# Nanobody mutations against a branched-chain amino acid ABC transporter substrate-binding protein from Bacilli

Target sequence: MAVIDLDQIDAIGVEDKKLKLLIIDYLDWEYEDMHLDVLQEKINNYLVYLEDKQYIKDYGDNFEKKIIDIHFQHGVSENGLKFLNVLSSQLNDTDIFINIHLPEE

Starting nanobody (VHH): EVQLLESGGGEVQPGGSLRLSCAASGFRAAGNPMSWYRQAPGKQREWVSVIKIAGRTAYAESVKGRFTISRDNAKNTLYLQMSSLRAEDTAVYYCTSDVFKFHGGFELIEYWGQGTLVTVKP

The two are predicted to dock like this:
């Protein structure tokens, strides 16, 4: 599934005491305001999943980090990077991290 | 439109308890830091407590141990549970949030509610 599927986690897994949640972002940046609204809502749904500890029943609670991995098929706009940087700073005192994966050349 | 609507204020005796509510609309409470501030008559507005994204909390020293901030993400509502109230807690209490807005760029905008009055009788 993908970023527009707001009520779903696109993929989730465990690696070395890290809980990893994937967002697959297929959208280009032609409609940047709409794209950022959708991305924010998708991230917010992941944050609720983590805050309410909904992962414990399937994965347990032995994690040092929770990582939201965002894979951008069309890169990320300058305003998209600024948004994600501010959001990441709001998470600085938490065990939740945002990771960005850009397409290879 | 972003709105913050406080309720639950009133009169209480010293040592009593009140629970303030702040109903949020136009944004998701879970994805934004939310705070309580208060302003007593003739004094500057002061920070009381914050709940950050992912649910971490902090408190002003003057209320630590007596007040508890929380939120209900399903109801999109912020709370302040106040106990062991003192005369110096008398103030108008304000709910605030920083909200991302996207309009050809992005802004982080601070919104304020209208406030709810808490009076602790001498």
């Amino acid at each position: 599934m993908a970023v527009i599927d707001l009520d779903q986690i696109d993929a989730i897994g465990v690696e070395d005491k890290k809980l990893k949640l994937l967002i697959i972002d297929y959208l280009d940046w032609e409609y940047e305001d709409m794209h950022l609204d959708v991305l924010q809502e998708k991230i917010n749904n992941y944050l609720v999943y983590l805050e309410d500890k909904q992962y414990i029943k399937d994965y347990g609670d032995n994690f040092e980090k929770k990582i939201i991995d965002i894979h951008f098929q069309h890169g990320v706009s300058e305003n998209g990077l600024k948004f994600l940087n501010v959001l990441s700073s709001q998470l600085n005192d938490t065990d939740i991290f945002i990771n960005i994966h850009l397409p290879e050349e | 439109e972003v709105q913050l609507l406080e309720s639950g204020g009133g009169e209480v005796q010293p040592g009593g308890s009140l629970r303030l509510s702040c109903a949020a609309s136009g944004f998701r409470a879970a994805g934004n830091p939310m705070s309580w501030y208060r302003q007593a008559p003739g004094k500057q507005r002061e920070w009381v407590s914050v709940i950050k994204i992912a649910g971490r909390t902090a408190y002003a020293e003057s209320v630590k141990g007596r007040f508890t901030i929380s939120r209900d993400n399903a109801k999109n509502t912020l709370y302040l549970q106040m106990s062991s109230l003192r005369a110096e807690d008398t103030a108008v209490y304000y709910c605030t949030s920083d909200v991302f807005k996207f309009h050809g760029g992005f802004e982080l905008i601070e919104y304020w509610g209208q406030g709810t009055l808490v009076t602790v009788k001498p």

The site was mostly helical. It combined acidic target residues (Asp33, Asp37, Glu41, Glu51, Asp93) with nonpolar ones (Leu36, Leu47, Val48, Phe83, Val86, Leu87, Leu91). All structures and outcomes here were predicted by computation, and none was measured in an experiment.

Numbering is sequential along each chain rather than by an antibody scheme, and residues belong to the nanobody unless marked as the target's. Each step was made on the working design, meaning the best so far, and compared with it.

## Step 1: His103→Ser

His103→Ser in CDR3 scored level with the starting design and was not kept. Both side chains only grazed target Asp33, suggesting that the histidine ring contributed little.

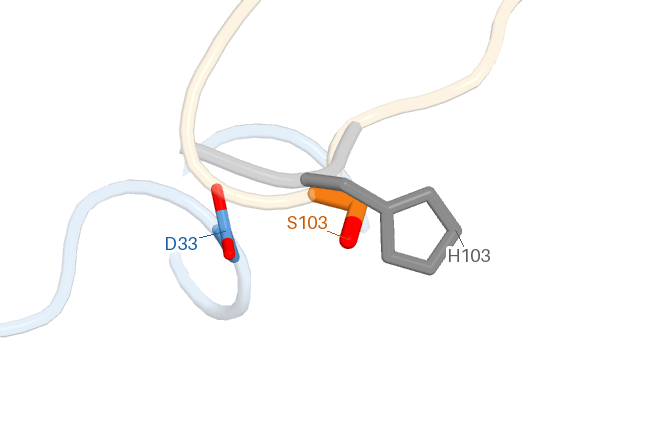
His103→Ser beside target Asp33, with the old side chain in gray, the new one in orange and the target in blue. In every panel, a dashed line is a polar contact in that particular model; the description keeps to bonds found in a majority of the models.

## Step 2: Arg28→Ser

With Arg28→Ser in CDR1, the design scored about the same, so arginine stayed. Arg28 had formed a salt bridge with target Glu41 and a hydrogen bond to target Asn45. Serine rested against target Asn44 instead, and Phe106 lost contact with target Lys82. The polar bonds may have been worth little because water competes for such partners.

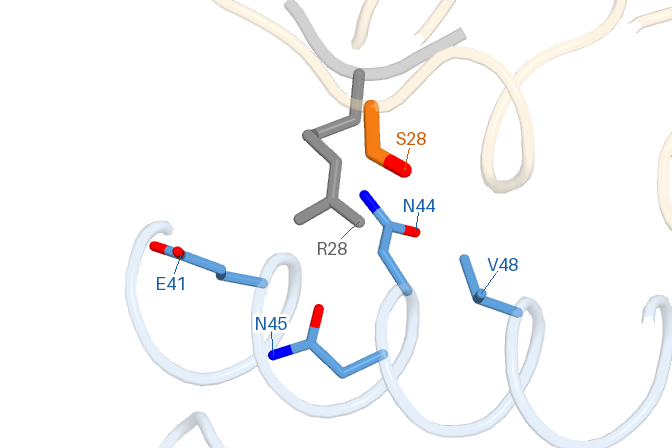
Arg28→Ser with target Glu41, Asn44, Asn45 and Val48.

## Step 3: Gly55→Lys

The CDR2 mutation Gly55→Lys scored on a par with the working design and was set aside. Glycine had hardly reached target Glu51, whereas lysine lay against it, made a backbone hydrogen bond to it and paired with target Asp52. Ala54 also gained contacts, but Lys52 lost its salt bridge to target Asp93, so gains and losses may have cancelled.

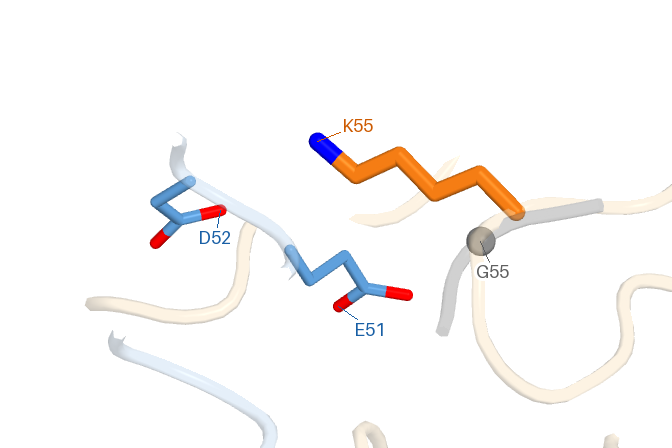
Gly55→Lys with target Glu51 and Asp52.

## Step 4: Arg28→Asn

Arg28→Asn made no appreciable difference and was not adopted. Asparagine merely brushed target Glu41 and Asn44, again suggesting that arginine's salt bridge and hydrogen bond were dispensable.

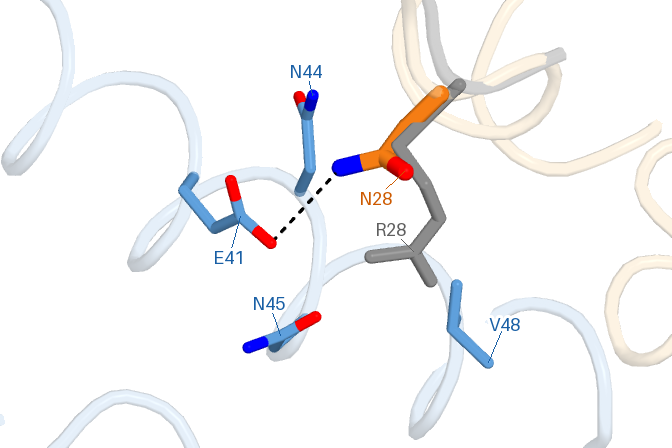
Arg28→Asn near target Glu41, Asn44, Asn45 and Val48.

## Step 5: Phe106→Trp

Phe106→Trp in CDR3 scored below the working design and was discarded. Phenylalanine had nestled against target Lys82, Phe83 and Val86. With tryptophan, the nanobody could not be placed reliably, leaving no new contacts to interpret. The larger ring may not have fitted against this helix.

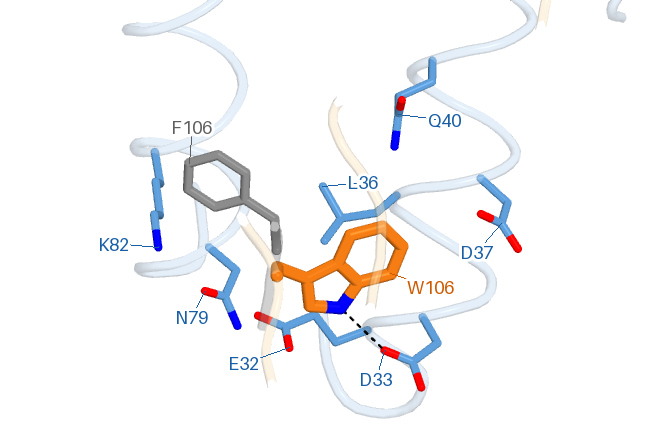
Phe106→Trp with target residues including Asp33, Leu36, Asn79 and Lys82.

## Step 6: Phe102→Ser

The variant carrying Phe102→Ser, also in CDR3, scored below the working design, and phenylalanine was retained. Its ring had bridged two stretches of helix, touching target Asp33, Leu36, Asp37 and Gln40 on one and Phe83 on the other. The serine variant had no dependable predicted arrangement. A small polar side chain probably could not replace that broad packing surface.

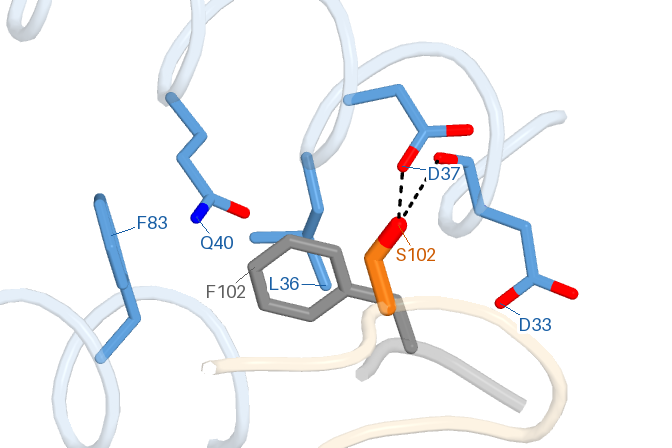
Phe102→Ser among target Asp33, Leu36, Asp37, Gln40 and Phe83.

## Step 7: Arg56→Leu and Gly104→Arg

Together, Arg56→Leu in CDR2 and Gly104→Arg in CDR3 scored level with the working design, and neither was kept. Arg56 had hydrogen-bonded to the backbone of target Asp93 and leaned on target Thr94; leucine touched both without the bond. Position 104 kept its hydrogen bond to target Asp33, as a bond made through the backbone can when the side chain changes.

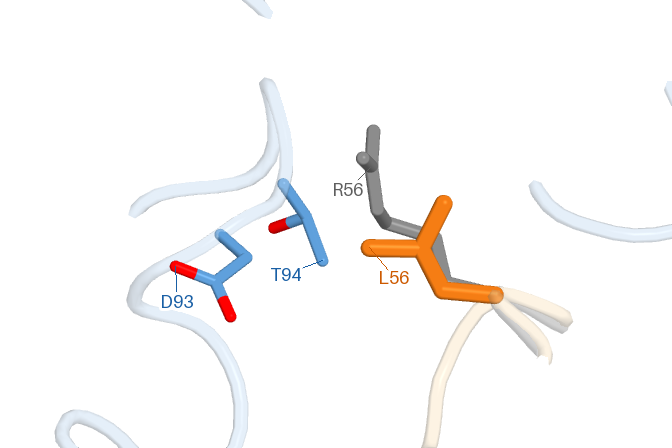
Arg56→Leu beside target Asp93 and Thr94.

## Step 8: Phe100→Tyr and Leu108→Ala

The CDR3 pair Phe100→Tyr and Leu108→Ala scored much like the working design, which stood unchanged. Phe100 had contacted target Gln40, Phe83, Val86, Leu87 and Gln90, of which tyrosine kept only Phe83 and Val86. Alanine gave up leucine's faint contact with target Val86 and Gln90. The full spread of this packing was apparently unnecessary.

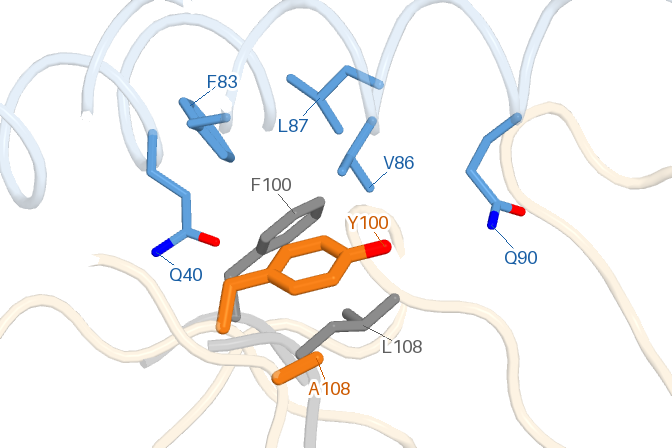
Phe100→Tyr and Leu108→Ala with target Gln40, Phe83, Val86, Leu87 and Gln90.

## Step 9: Arg56→Gly and His103→Thr

Combining Arg56→Gly with His103→Thr gave a near tie, and both were dropped. Glycine lost arginine's hold on target Asp93 and Thr94, while threonine skimmed target Asp33 as histidine had. Neither original side chain seemed essential.

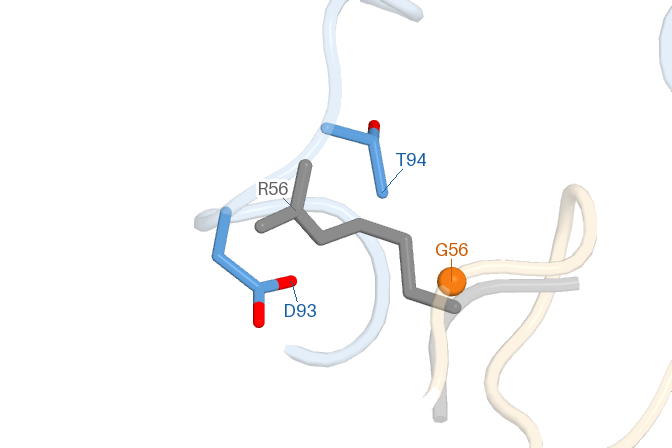
Arg56→Gly near target Asp93 and Thr94.

## Step 10: Arg28→Met and Phe102→Gly

Arg28→Met with Phe102→Gly scored below the working design and was rejected. The predicted complex was too uncertain to show what replaced the arginine's polar bonds or the ring's packing. Neither mutation was tried alone, although the result resembled the removal of Phe102 in step 6 more than the earlier changes at position 28.

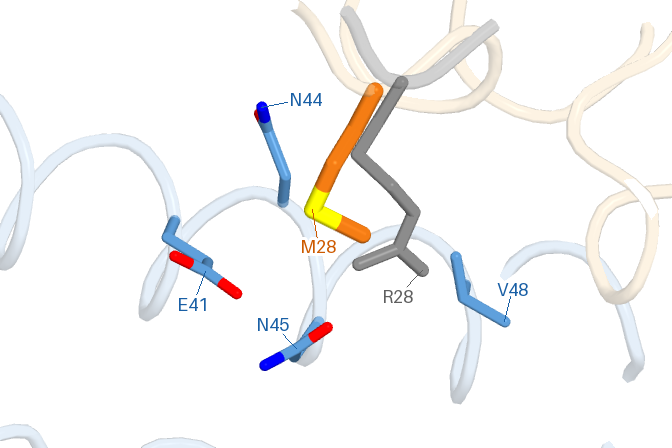
Arg28→Met with target Glu41, Asn44, Asn45 and Val48.

## Step 11: Arg28→Asn and Pro33→Gln

In CDR1, Arg28→Asn plus Pro33→Gln scored about even with the working design and was not carried forward. Asn28 again traded arginine's bonds for glancing contact with target Glu41 and Asn44. Glutamine lost proline's packing against target Gln90, and framework Asn73 lost its hydrogen bond to target Glu51, all at no evident cost.

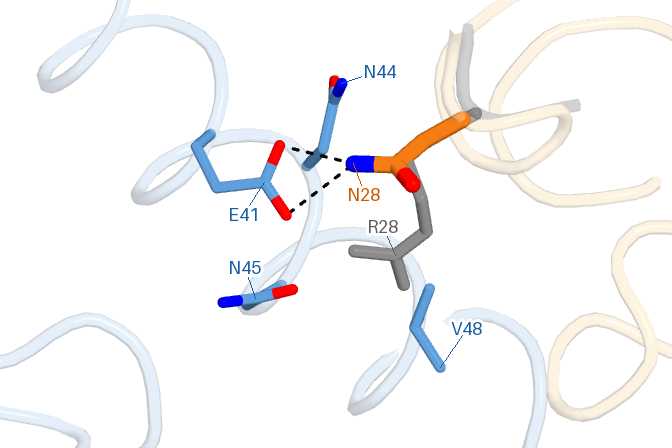
Arg28→Asn alongside target Glu41, Asn44, Asn45 and Val48.

## Step 12: Asn32→Ala

Asn32→Ala in CDR1 scored above the working design and became part of it. Neither residue made lasting contact with the target, though Arg28 gained packing against target Asn44. The contacts did not readily explain the result; alanine may have favored a suitable loop shape.

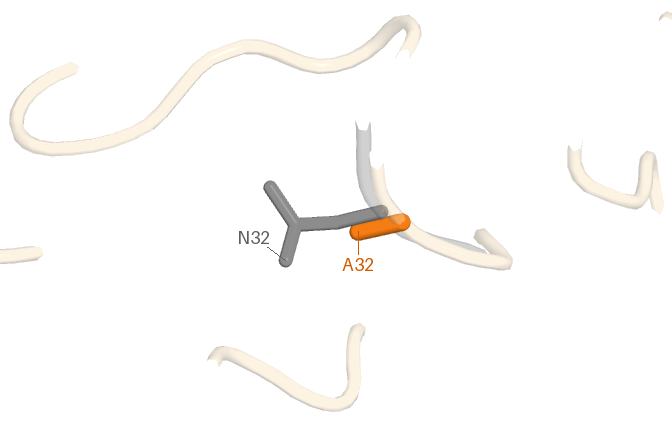
Asn32→Ala, with no target residue close enough to be drawn.

## Step 13: His103→Ser

On the Ala32 background, His103→Ser scored level and was left out. As before, both side chains made only marginal contact with target Asp33.

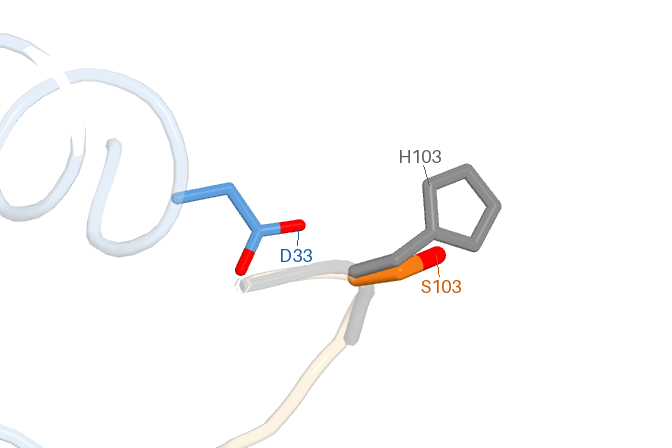
His103→Ser next to target Asp33.

## Step 14: Ala54→Ile and His103→Ser

Pairing Ala54→Ile in CDR2 with His103→Ser gave a variant that scored below the working design and was discarded. Alanine had sat against target Thr94, whereas isoleucine reached target Leu47 and Ile96. Meanwhile Ile53 lost its packing against target Leu47, and Arg28 its packing against target Glu41 and Asn44. Position 103 still grazed target Asp33.

Because His103→Ser alone had just been neutral, Ile54 was the likely cause. Its branched bulk may have made new nonpolar contacts by displacing existing ones.

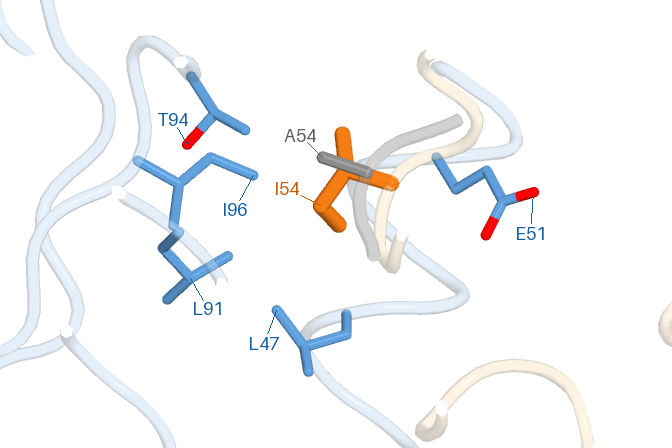
Ala54→Ile with target Leu47, Glu51, Leu91, Thr94 and Ile96.

## Step 15: Ala30→Ile and Phe100→Pro

Ala30→Ile in CDR1 and Phe100→Pro in CDR3 together scored above the working design, and both were kept. Ala30 had scarcely reached target Leu47, Val48 and Glu51; isoleucine settled against these and target Asn44. Of phenylalanine's broad contacts, proline retained only target Phe83. Elsewhere, Phe102 picked up packing against target Asp33, while Asn73 lost it with target Val48 and Phe106 with target Asn79.

Isoleucine may have covered the nonpolar patch better, and proline may have stiffened CDR3, but their contributions could not be separated.

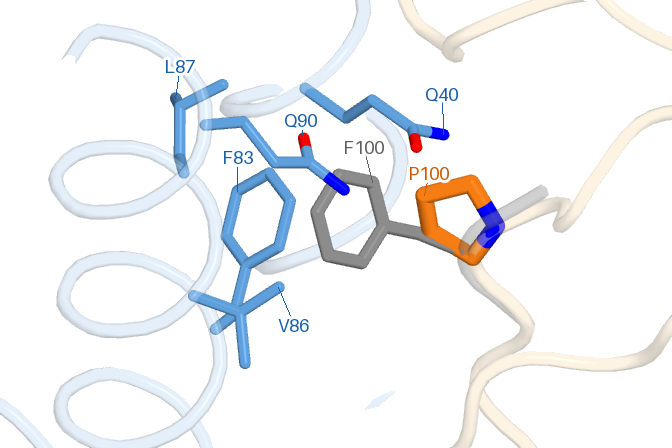
Phe100→Pro with target Gln40, Phe83, Val86, Leu87 and Gln90.

## Step 16: Ile53→Leu and His103→Ser

With Ile53→Leu in CDR2 and His103→Ser, the variant scored above the working design and replaced it. Isoleucine had touched target Leu47, Gln90 and Leu91, and leucine kept the latter two. Ser103 stayed at the fringe of target Asp33, and Phe106 regained contact with target Asn79.

His103→Ser had been neutral alone on earlier backgrounds, which made Leu53 the likelier contributor. Leucine branches farther from the backbone and perhaps fitted more comfortably, but the contacts offered no clear explanation.

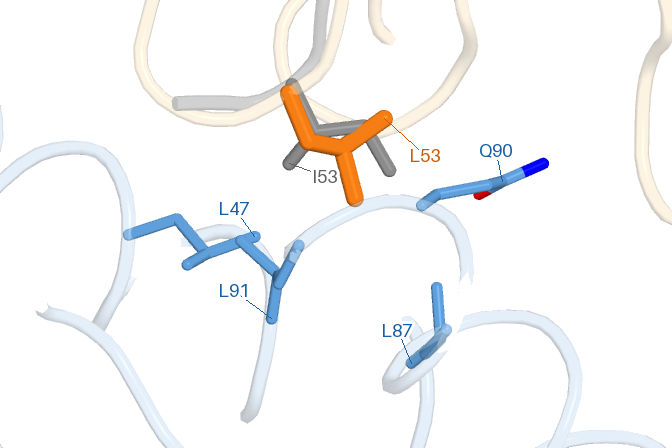
Ile53→Leu with target Leu47, Leu87, Gln90 and Leu91.

## The final design

The best design carried Ala30→Ile, Asn32→Ala, Ile53→Leu, Phe100→Pro and His103→Ser. It scored far above the start, and its interface was predicted with confidence.

Final sequence: EVQLLESGGGEVQPGGSLRLSCAASGFRAIGAPMSWYRQAPGKQREWVSVIKLAGRTAYAESVKGRFTISRDNAKNTLYLQMSSLRAEDTAVYYCTSDVPKFSGGFELIEYWGQGTLVTVKP

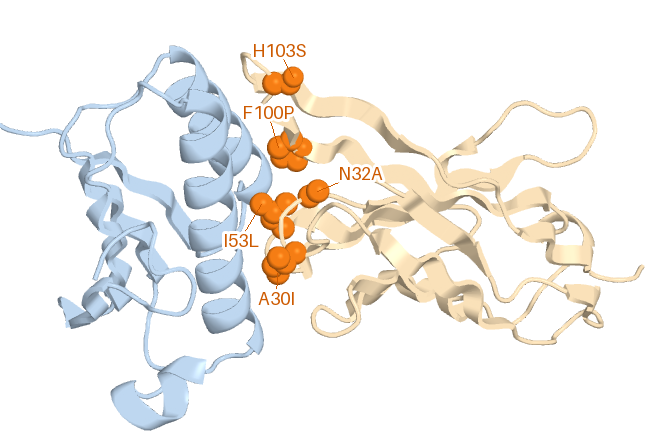
The final complex, with the target in pale blue, the nanobody in pale orange and the side chains that differ from the start as orange spheres.

## What this target wants from a binder

The predictions favored well-fitted nonpolar side chains against the target's helices. The clearest anchors were Phe102, against target Leu36, Gln40 and Phe83, and Phe106, against target Lys82, Phe83 and Val86. Also favored were leucine at 53 beside target Gln90 and Leu91, alanine at the noncontacting position 32, and the combination of isoleucine at 30, over target Leu47 and Val48, with proline at 100.

Despite the site's acidity, variants that added or removed positive charge at 28, 55 or 56 scored level as long as Phe102 remained. Position 103 accepted histidine, serine or threonine. Framework Arg71 and Asn73 bonded to target Glu51 in the final model, but neither was mutated, so their preferences remained unknown.

The predictions argued against shrinking Phe102, enlarging Phe106 to tryptophan and, probably, putting a bulky branched residue at 54.